# Residue swaps in a nanobody modelled against a MoaD/ThiS family protein

The most distinctive residue of this site is a phenylalanine on a target strand, an aromatic ring that several parts of the binder touch at once. The target is a MoaD/ThiS family protein from a Planctomycetaceae bacterium; proteins of this family are small sulfur carriers with a ubiquitin-like fold. The binder is a nanobody. Structures and outcomes alike are computed, the outcomes resting on how a model scores each interface, and nothing here is measured.

Target sequence: MSITVEFFGLARKRAGVASIEIDAHTIGTAFDVLESLLPKWADACLDDGHLKRSFLANVNSRTFVNDRNQPLQDGDHLLILAADVGG

Starting binder sequence: QVQLQESGGGLVQAGGSLRLSCTTSGLTLRSDILSWFRQAPGEEREFVGAIDISDGKKDYADSVKGRFTISRDNAKNTFYLQMNSLKTEDTAVYYCAAVQLSDDDTREYDDYWGQGTQVTVSS

Predicted starting complex, target first:
Amino acid sequence: MSITVEFFGLARKRAGVASIEIDAHTIGTAFDVLESLLPKWADACLDDGHLKRSFLANVNSRTFVNDRNQPLQDGDHLLILAADVGG
Amino acid sequence: QVQLQESGGGLVQAGGSLRLSCTTSGLTLRSDILSWFRQAPGEEREFVGAIDISDGKKDYADSVKGRFTISRDNAKNTFYLQMNSLKTEDTAVYYCAAVQLSDDDTREYDDYWGQGTQVTVSS
């Protein structure tokens, strides 16, 4: 199952890429995979497997999500939003 | 009772400018971020930009960087999207969205969306 993760603001700066495709079935699995692949992103954006307060996750530009158990479908577009591009 | 309402859409020629407003009411906003999205006919909805409500920092999608600016009215619960150097591909319904964390604020979002305002850019 493949999803696309797209990063904005500080999340994008710390990820070092605009987007990445990963295999994940839930939001929580997606964060765990991203932590493994993009540790600088995880250090900036995650606290104990959850997004820090300054970041939001959105699925398919439709639904903001914060539940690690939220299911994902093949082809989903997970946006990691932040309002700060960094200094 | 929480409401978001977009306004300011309309018809504009390519190269022109338009300013959209998002008025919030009934909101005890706990989210740090207010976002703008858009959806063109036959297309998926896409992210346009966001503002961190607490400190005013902003980010934008690559397709609009340098042309669009988000701002906030100091005295009011109104957020703006200033759109300059408009292109025909900017034609879409524009939505504002805000997130309010639940009472146990680390676990769930309640998200709020406006009804949308149409922007049409003619060549």

The phenylalanine is target F64. In the starting model, binder residues F37, A97, V99, Y109, D111 and W113 all pack against it, and I33, V99 and Y109 also reach target L56 beside it. Elsewhere, binder F47 covers target F8 and L81, binder D52 lies on target A83, and binder D62 forms a salt bridge with target R12. Target R62 and R12 add positive charge, and target D84 adds negative charge. Each variant below is compared with the reference, meaning the best design so far.

(1) D32P. Carrying this CDR1 swap, the binder is predicted to attach less firmly than the reference, which stays in place. In the reference, D32 makes only slight contact with target R53. The proline variant yields no reliable model of the complex, so its contacts cannot be read. Loss of a negative charge near the arginine may contribute.

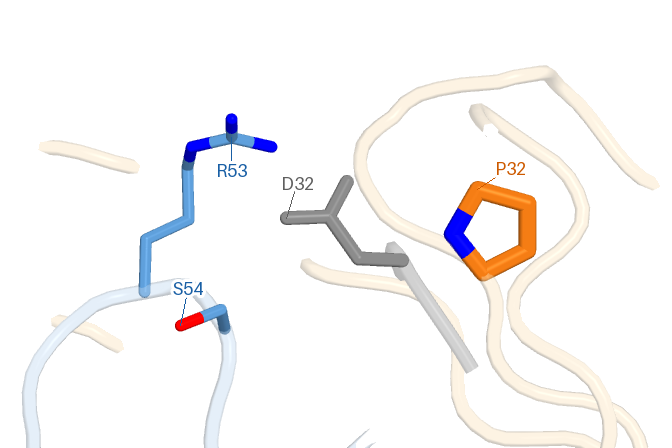
Close-up of D32P, with the old side chain in gray, the new one in orange and target residues R53 and S54 in blue. Dashes in these pictures mark polar contacts in a single prediction; the discussion ignores those that don't recur across predictions.

(2) S35G/T106V/Y109T. Binding after these swaps is predicted to be far worse than that of the reference, which is retained. S35, in CDR1, lightly touches target F64 and L81; T106, in CDR3, lightly touches N66; Y109, also in CDR3, packs on L56, F64, V65 and N66. The variant gives no dependable pose. Threonine is smaller than tyrosine and has no ring, which may matter at position 109, but the three swaps cannot be separated.

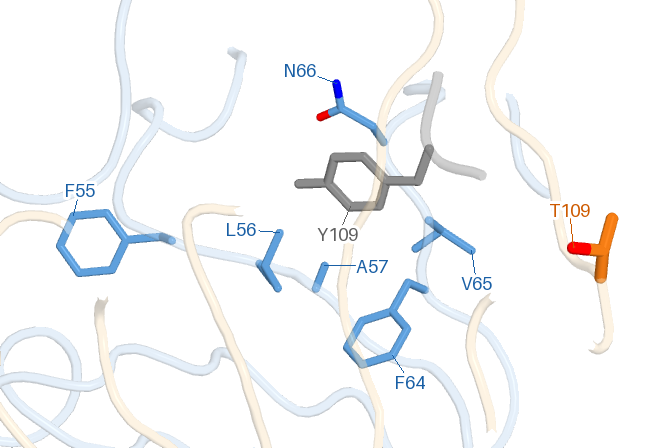
Close-up of Y109T, the variant laid onto the earlier design's pose, with target residues F55, L56, A57, F64, V65 and N66.

(3) S31Q. Under this CDR1 variant, interaction with the target is predicted to be essentially unaffected, and the reference is unchanged. S31 grazes target L56, whereas Q31 grazes R53 instead. One faint contact replaces another, which probably explains the small effect.

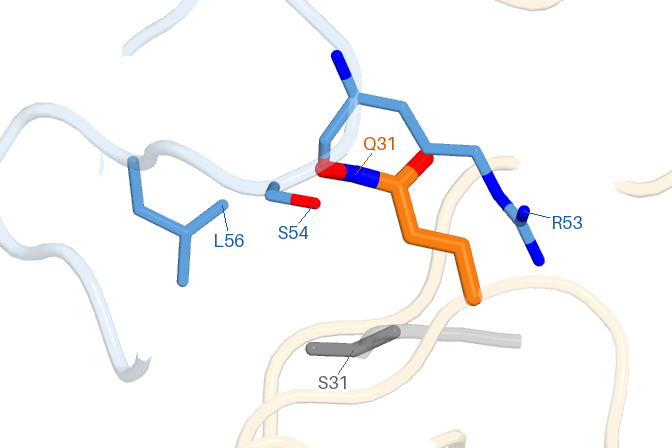
Close-up of S31Q, with target residues R53, S54 and L56.

(4) A50G. Carrying this CDR2 swap, the binder is predicted to attach less firmly, and the reference stands. A50 has no lasting contact with the target, and the glycine variant gives no trustworthy pose. The contacts therefore do not explain the loss.

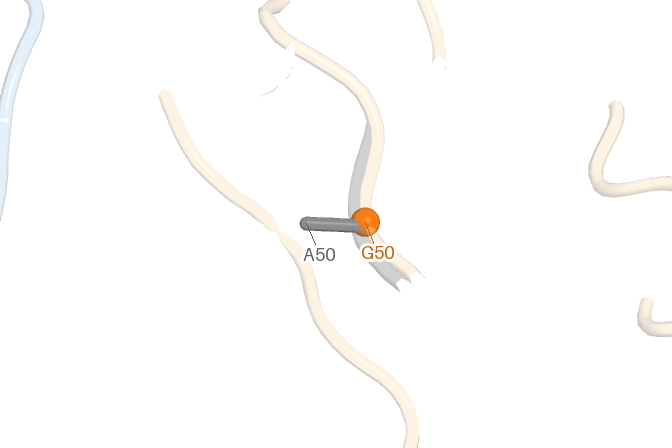
Close-up of A50G, the variant laid onto the earlier design's pose, with no target residue close enough to be drawn.

(5) K58R/R107Q. Binding after these swaps is predicted to be about on par with that of the reference, which is kept. K58, in CDR2, lightly touches target A83 and D84; R58 forms a backbone-to-backbone hydrogen bond with A83. R107, in CDR3, brushes N66, while Q107 hydrogen-bonds to N66 through its own backbone. Neither new bond depends on the new side chain, and no clear gain is predicted.

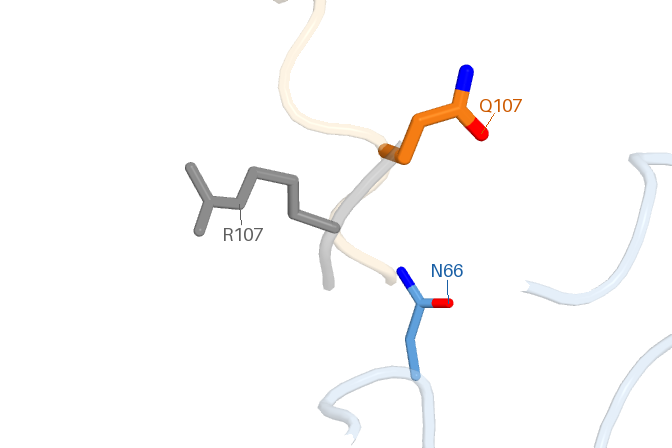
Close-up of R107Q, with target residue N66.

(6) R107G. Under this CDR3 variant, interaction is predicted to be much the same, and the reference does not change. The light touch of R107 on target N66 gives way to a hydrogen bond from the backbone of G107 to the same residue. That bond needs no side chain, which may be why glycine is tolerated here.

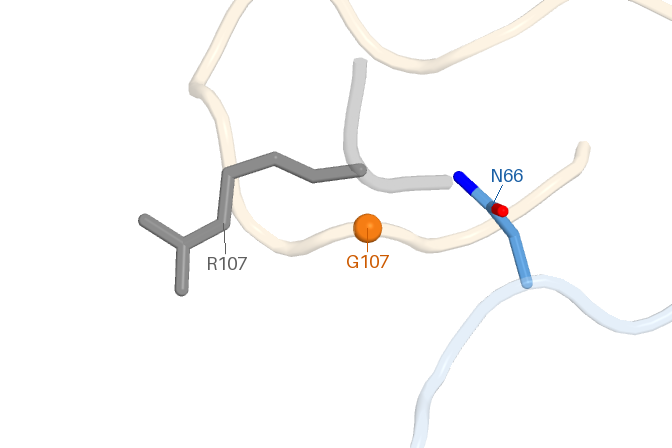
Close-up of R107G, with target residue N66.

(7) Y109L. Carrying this CDR3 swap, the binder is predicted to attach with about equal firmness, and the reference remains. Y109 packs on target L56, F64, V65 and N66; L109 keeps only F64 and N66. Binder R30 also comes near target R53, a pairing of like charges. Leucine is still nonpolar enough to cover F64, which may offset the lost contacts.

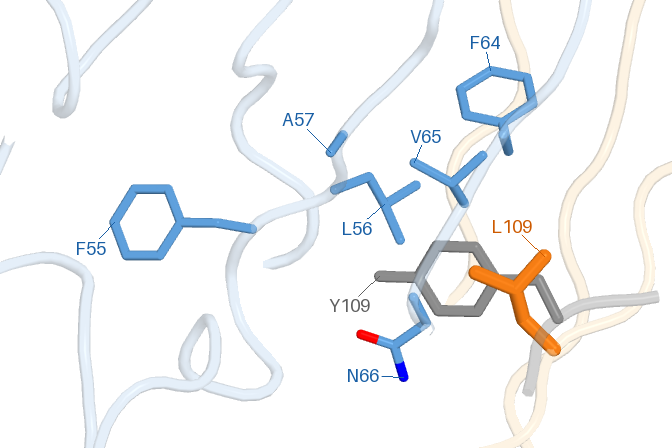
Close-up of Y109L, with target residues F55, L56, A57, F64, V65 and N66.

(8) D52I. Binding after this CDR2 swap is predicted to be better than that of the reference, and the variant becomes the new reference. D52 packs on target A83 alone, while I52 spreads over A82, A83 and D84. Binder S54 gains a hydrogen bond to D84, and Y109 gains one to the backbone of V65; K57 loses its packing on D84, and D59 its packing on G9. A nonpolar side chain plausibly suits the two alanines better than a charged one does.

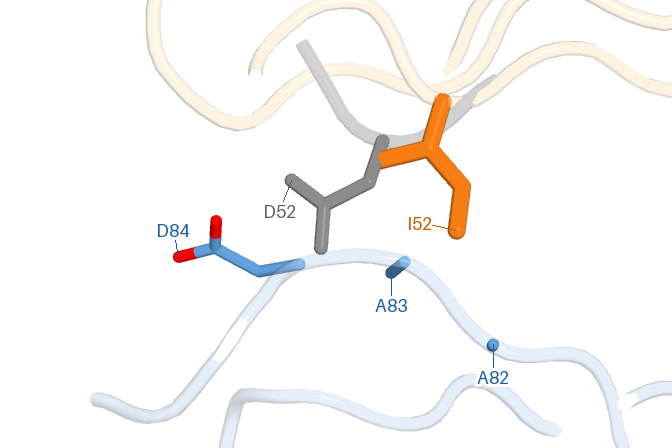
Close-up of D52I, with target residues A82, A83 and D84.

(9) S54F. Under this CDR2 variant, interaction is predicted to be nearly unaffected, and the reference holds. S54 hydrogen-bonds to target D84 through its side chain; F54 packs on D84 and bonds to it through its backbone. The added bulk seems only to make up for the lost polar contact.

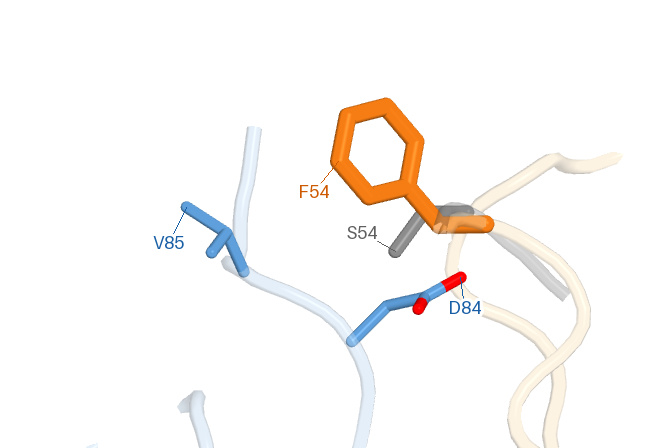
Close-up of S54F, with target residues D84 and V85.

(10) D111Q. Carrying this CDR3 swap, the binder is predicted to attach more firmly, and the variant becomes the reference. Both D111 and Q111 pack on target F64 and hydrogen-bond to its backbone, so the contacts do not account for the gain. Glutamine does keep the polar contact without placing a negative charge beside the ring, which may help.

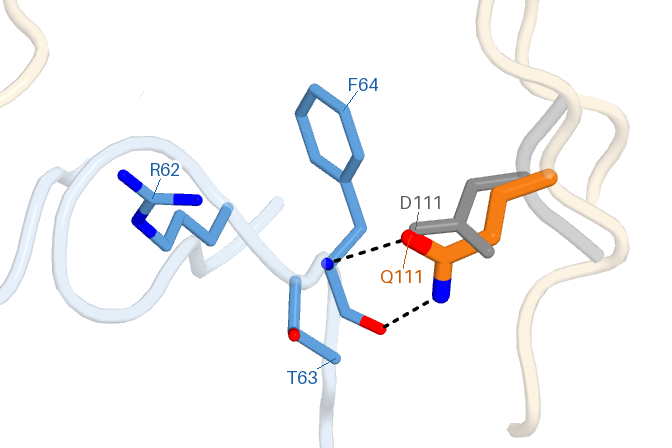
Close-up of D111Q, with target residues R62, T63 and F64.

(11) Y109F. Binding after this CDR3 swap is predicted to be better than that of the reference, and F109 is carried forward. Both side chains pack on target L56, F64, V65 and N66. The listed contacts do not separate them; phenylalanine keeps the ring but drops the polar hydroxyl, a possible advantage in a largely nonpolar patch.

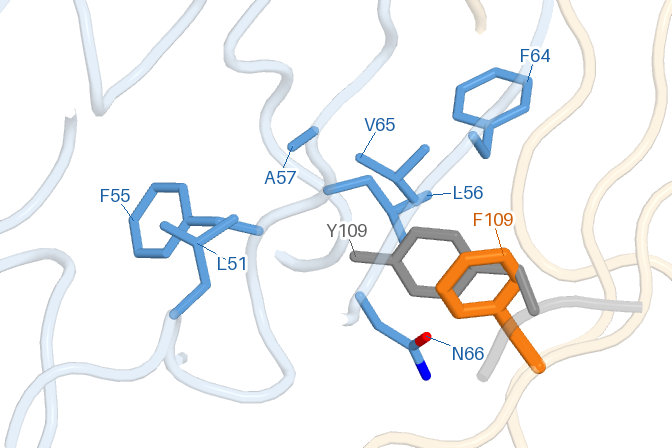
Close-up of Y109F, with target residues L51, F55, L56, A57, F64, V65 and N66.

(12) I33Q/I53V. Under this variant, interaction is predicted to be favoured, and both swaps enter the reference. I33, in CDR1, packs on target L56; Q33 keeps that packing and adds a side-chain hydrogen bond to the backbone of A82. Position 53, in CDR2, has no steady contact before or after. The new bond is a likely contributor, though the swaps are not tested apart.

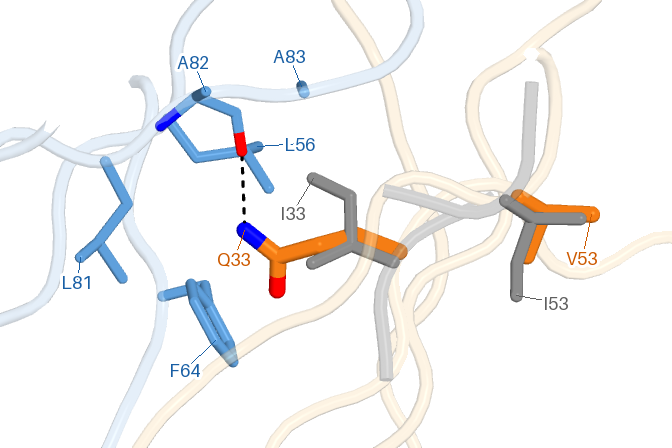
Close-up of I33Q/I53V, with target residues L56, F64, L81, A82 and A83.

(13) R30S/S31V/T106D. Carrying these swaps, the binder is predicted to attach more firmly, and all three are kept in the new reference. Positions 30 and 31, in CDR1, have no steady contact in either model. In CDR3, T106 also lacks one, but D106 packs on target R53 and forms a salt bridge with it. Binder E108 gains a hydrogen bond to N66, while R107 loses its salt bridge with D47. Opposite charges at 106 and R53 offer a plausible reason, but the gain belongs to the set.

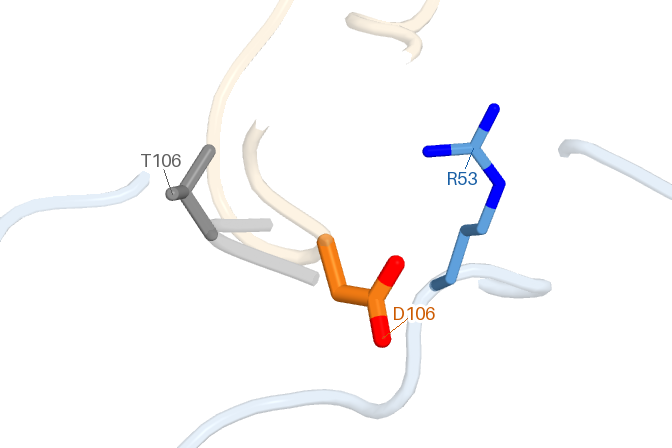
Close-up of T106D, the old binder laid onto the new pose, with target residue R53.

(14) D59G/R107I. Binding after these swaps is predicted to be far worse than that of the reference, which is retained. D59, in CDR2, packs on target F8, whereas G59 only skims A82, A83 and D84. R107 packs on H50; I107 loses that packing but keeps the backbone hydrogen bond to N66. Binder Q33 also loses its bond to A82 and its packing on A83, and S54 its bond to D84, while the backbone of R45 gains one to S61. Glycine's missing side chain may weaken the F8 edge, but this pair alone cannot assign the loss.

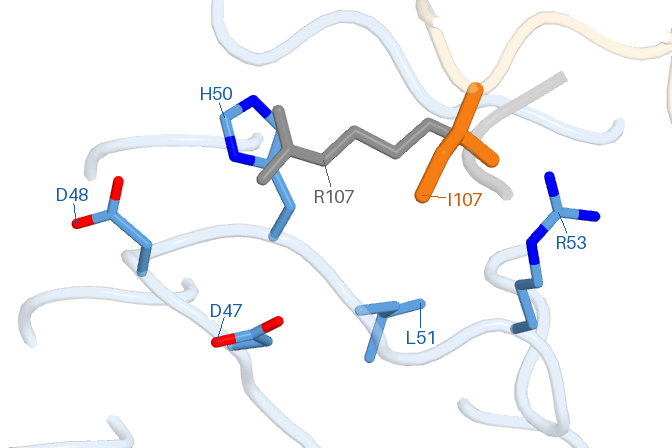
Close-up of R107I, with target residues D47, D48, H50, L51 and R53.

(15) D59S. Under this CDR2 variant, interaction is predicted to be strongly disfavoured, and the reference stays. The packing of D59 on target F8 shrinks to a faint touch of S59 on F8 and G9. Binder Q33 loses A83, F47 loses L79 and L101 loses R53; the backbone of R45 gains a hydrogen bond to S61. Serine is smaller and uncharged, and probably fills this edge less well.

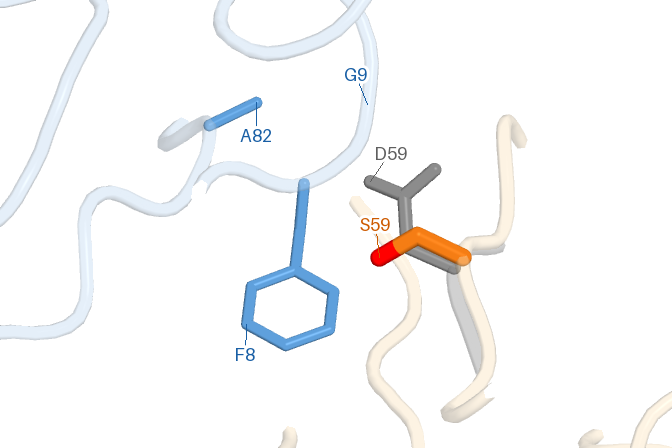
Close-up of D59S, with target residues F8, G9 and A82.

(16) V99G. Carrying this CDR3 swap, the binder is predicted to attach far less firmly, and the reference is unchanged. V99 packs on target L56 and F64. The glycine variant gives no reliable pose, but it has no side chain to cover these two residues, which probably matters.

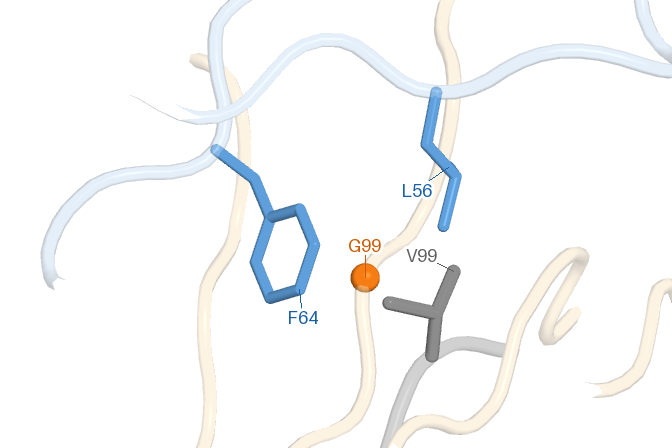
Close-up of V99G, with target residues L56 and F64.

The best design is therefore the variant of paragraph 13, which carries R30S, S31V, I33Q, D52I, I53V, T106D, Y109F and D111Q. It is predicted to bind far better than the starting design.

Final binder sequence: QVQLQESGGGLVQAGGSLRLSCTTSGLTLSVDQLSWFRQAPGEEREFVGAIIVSDGKKDYADSVKGRFTISRDNAKNTFYLQMNSLKTEDTAVYYCAAVQLSDDDDREFDQYWGQGTQVTVSS

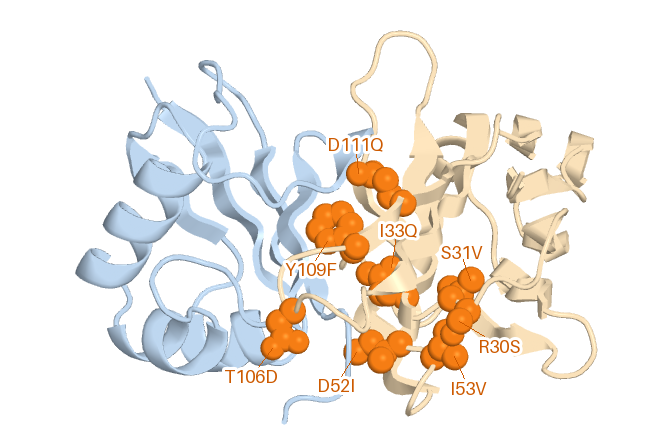
The whole final complex, with the target in pale blue, the binder in pale orange and the side chains that differ from the start as orange spheres.

What this target wants, as far as the predictions show, is a nonpolar centre with well-placed polar contacts around it. Binder positions 99 and 109 cover target L56 and F64. Valine is favoured over glycine at 99; at 109 phenylalanine is favoured over tyrosine, and leucine merely matches tyrosine in the starting design. Position 111 favours a neutral side chain, glutamine, that still bonds to the backbone of F64. Position 52 favours nonpolar isoleucine against A82 and A83, and position 59 favours aspartate beside F8.

Two further preferences are less certain because swaps came together: glutamine at 33, bonding to the backbone of A82, and an acid at 106, facing R53. Position 107 tolerates glutamine or glycine in the starting design, where its bond to N66 comes from the backbone; isoleucine there is seen only alongside D59G. The predictions advise against trimming 59 or 99 to a smaller residue, against proline at 32 and, for reasons the contacts leave open, against glycine at 50.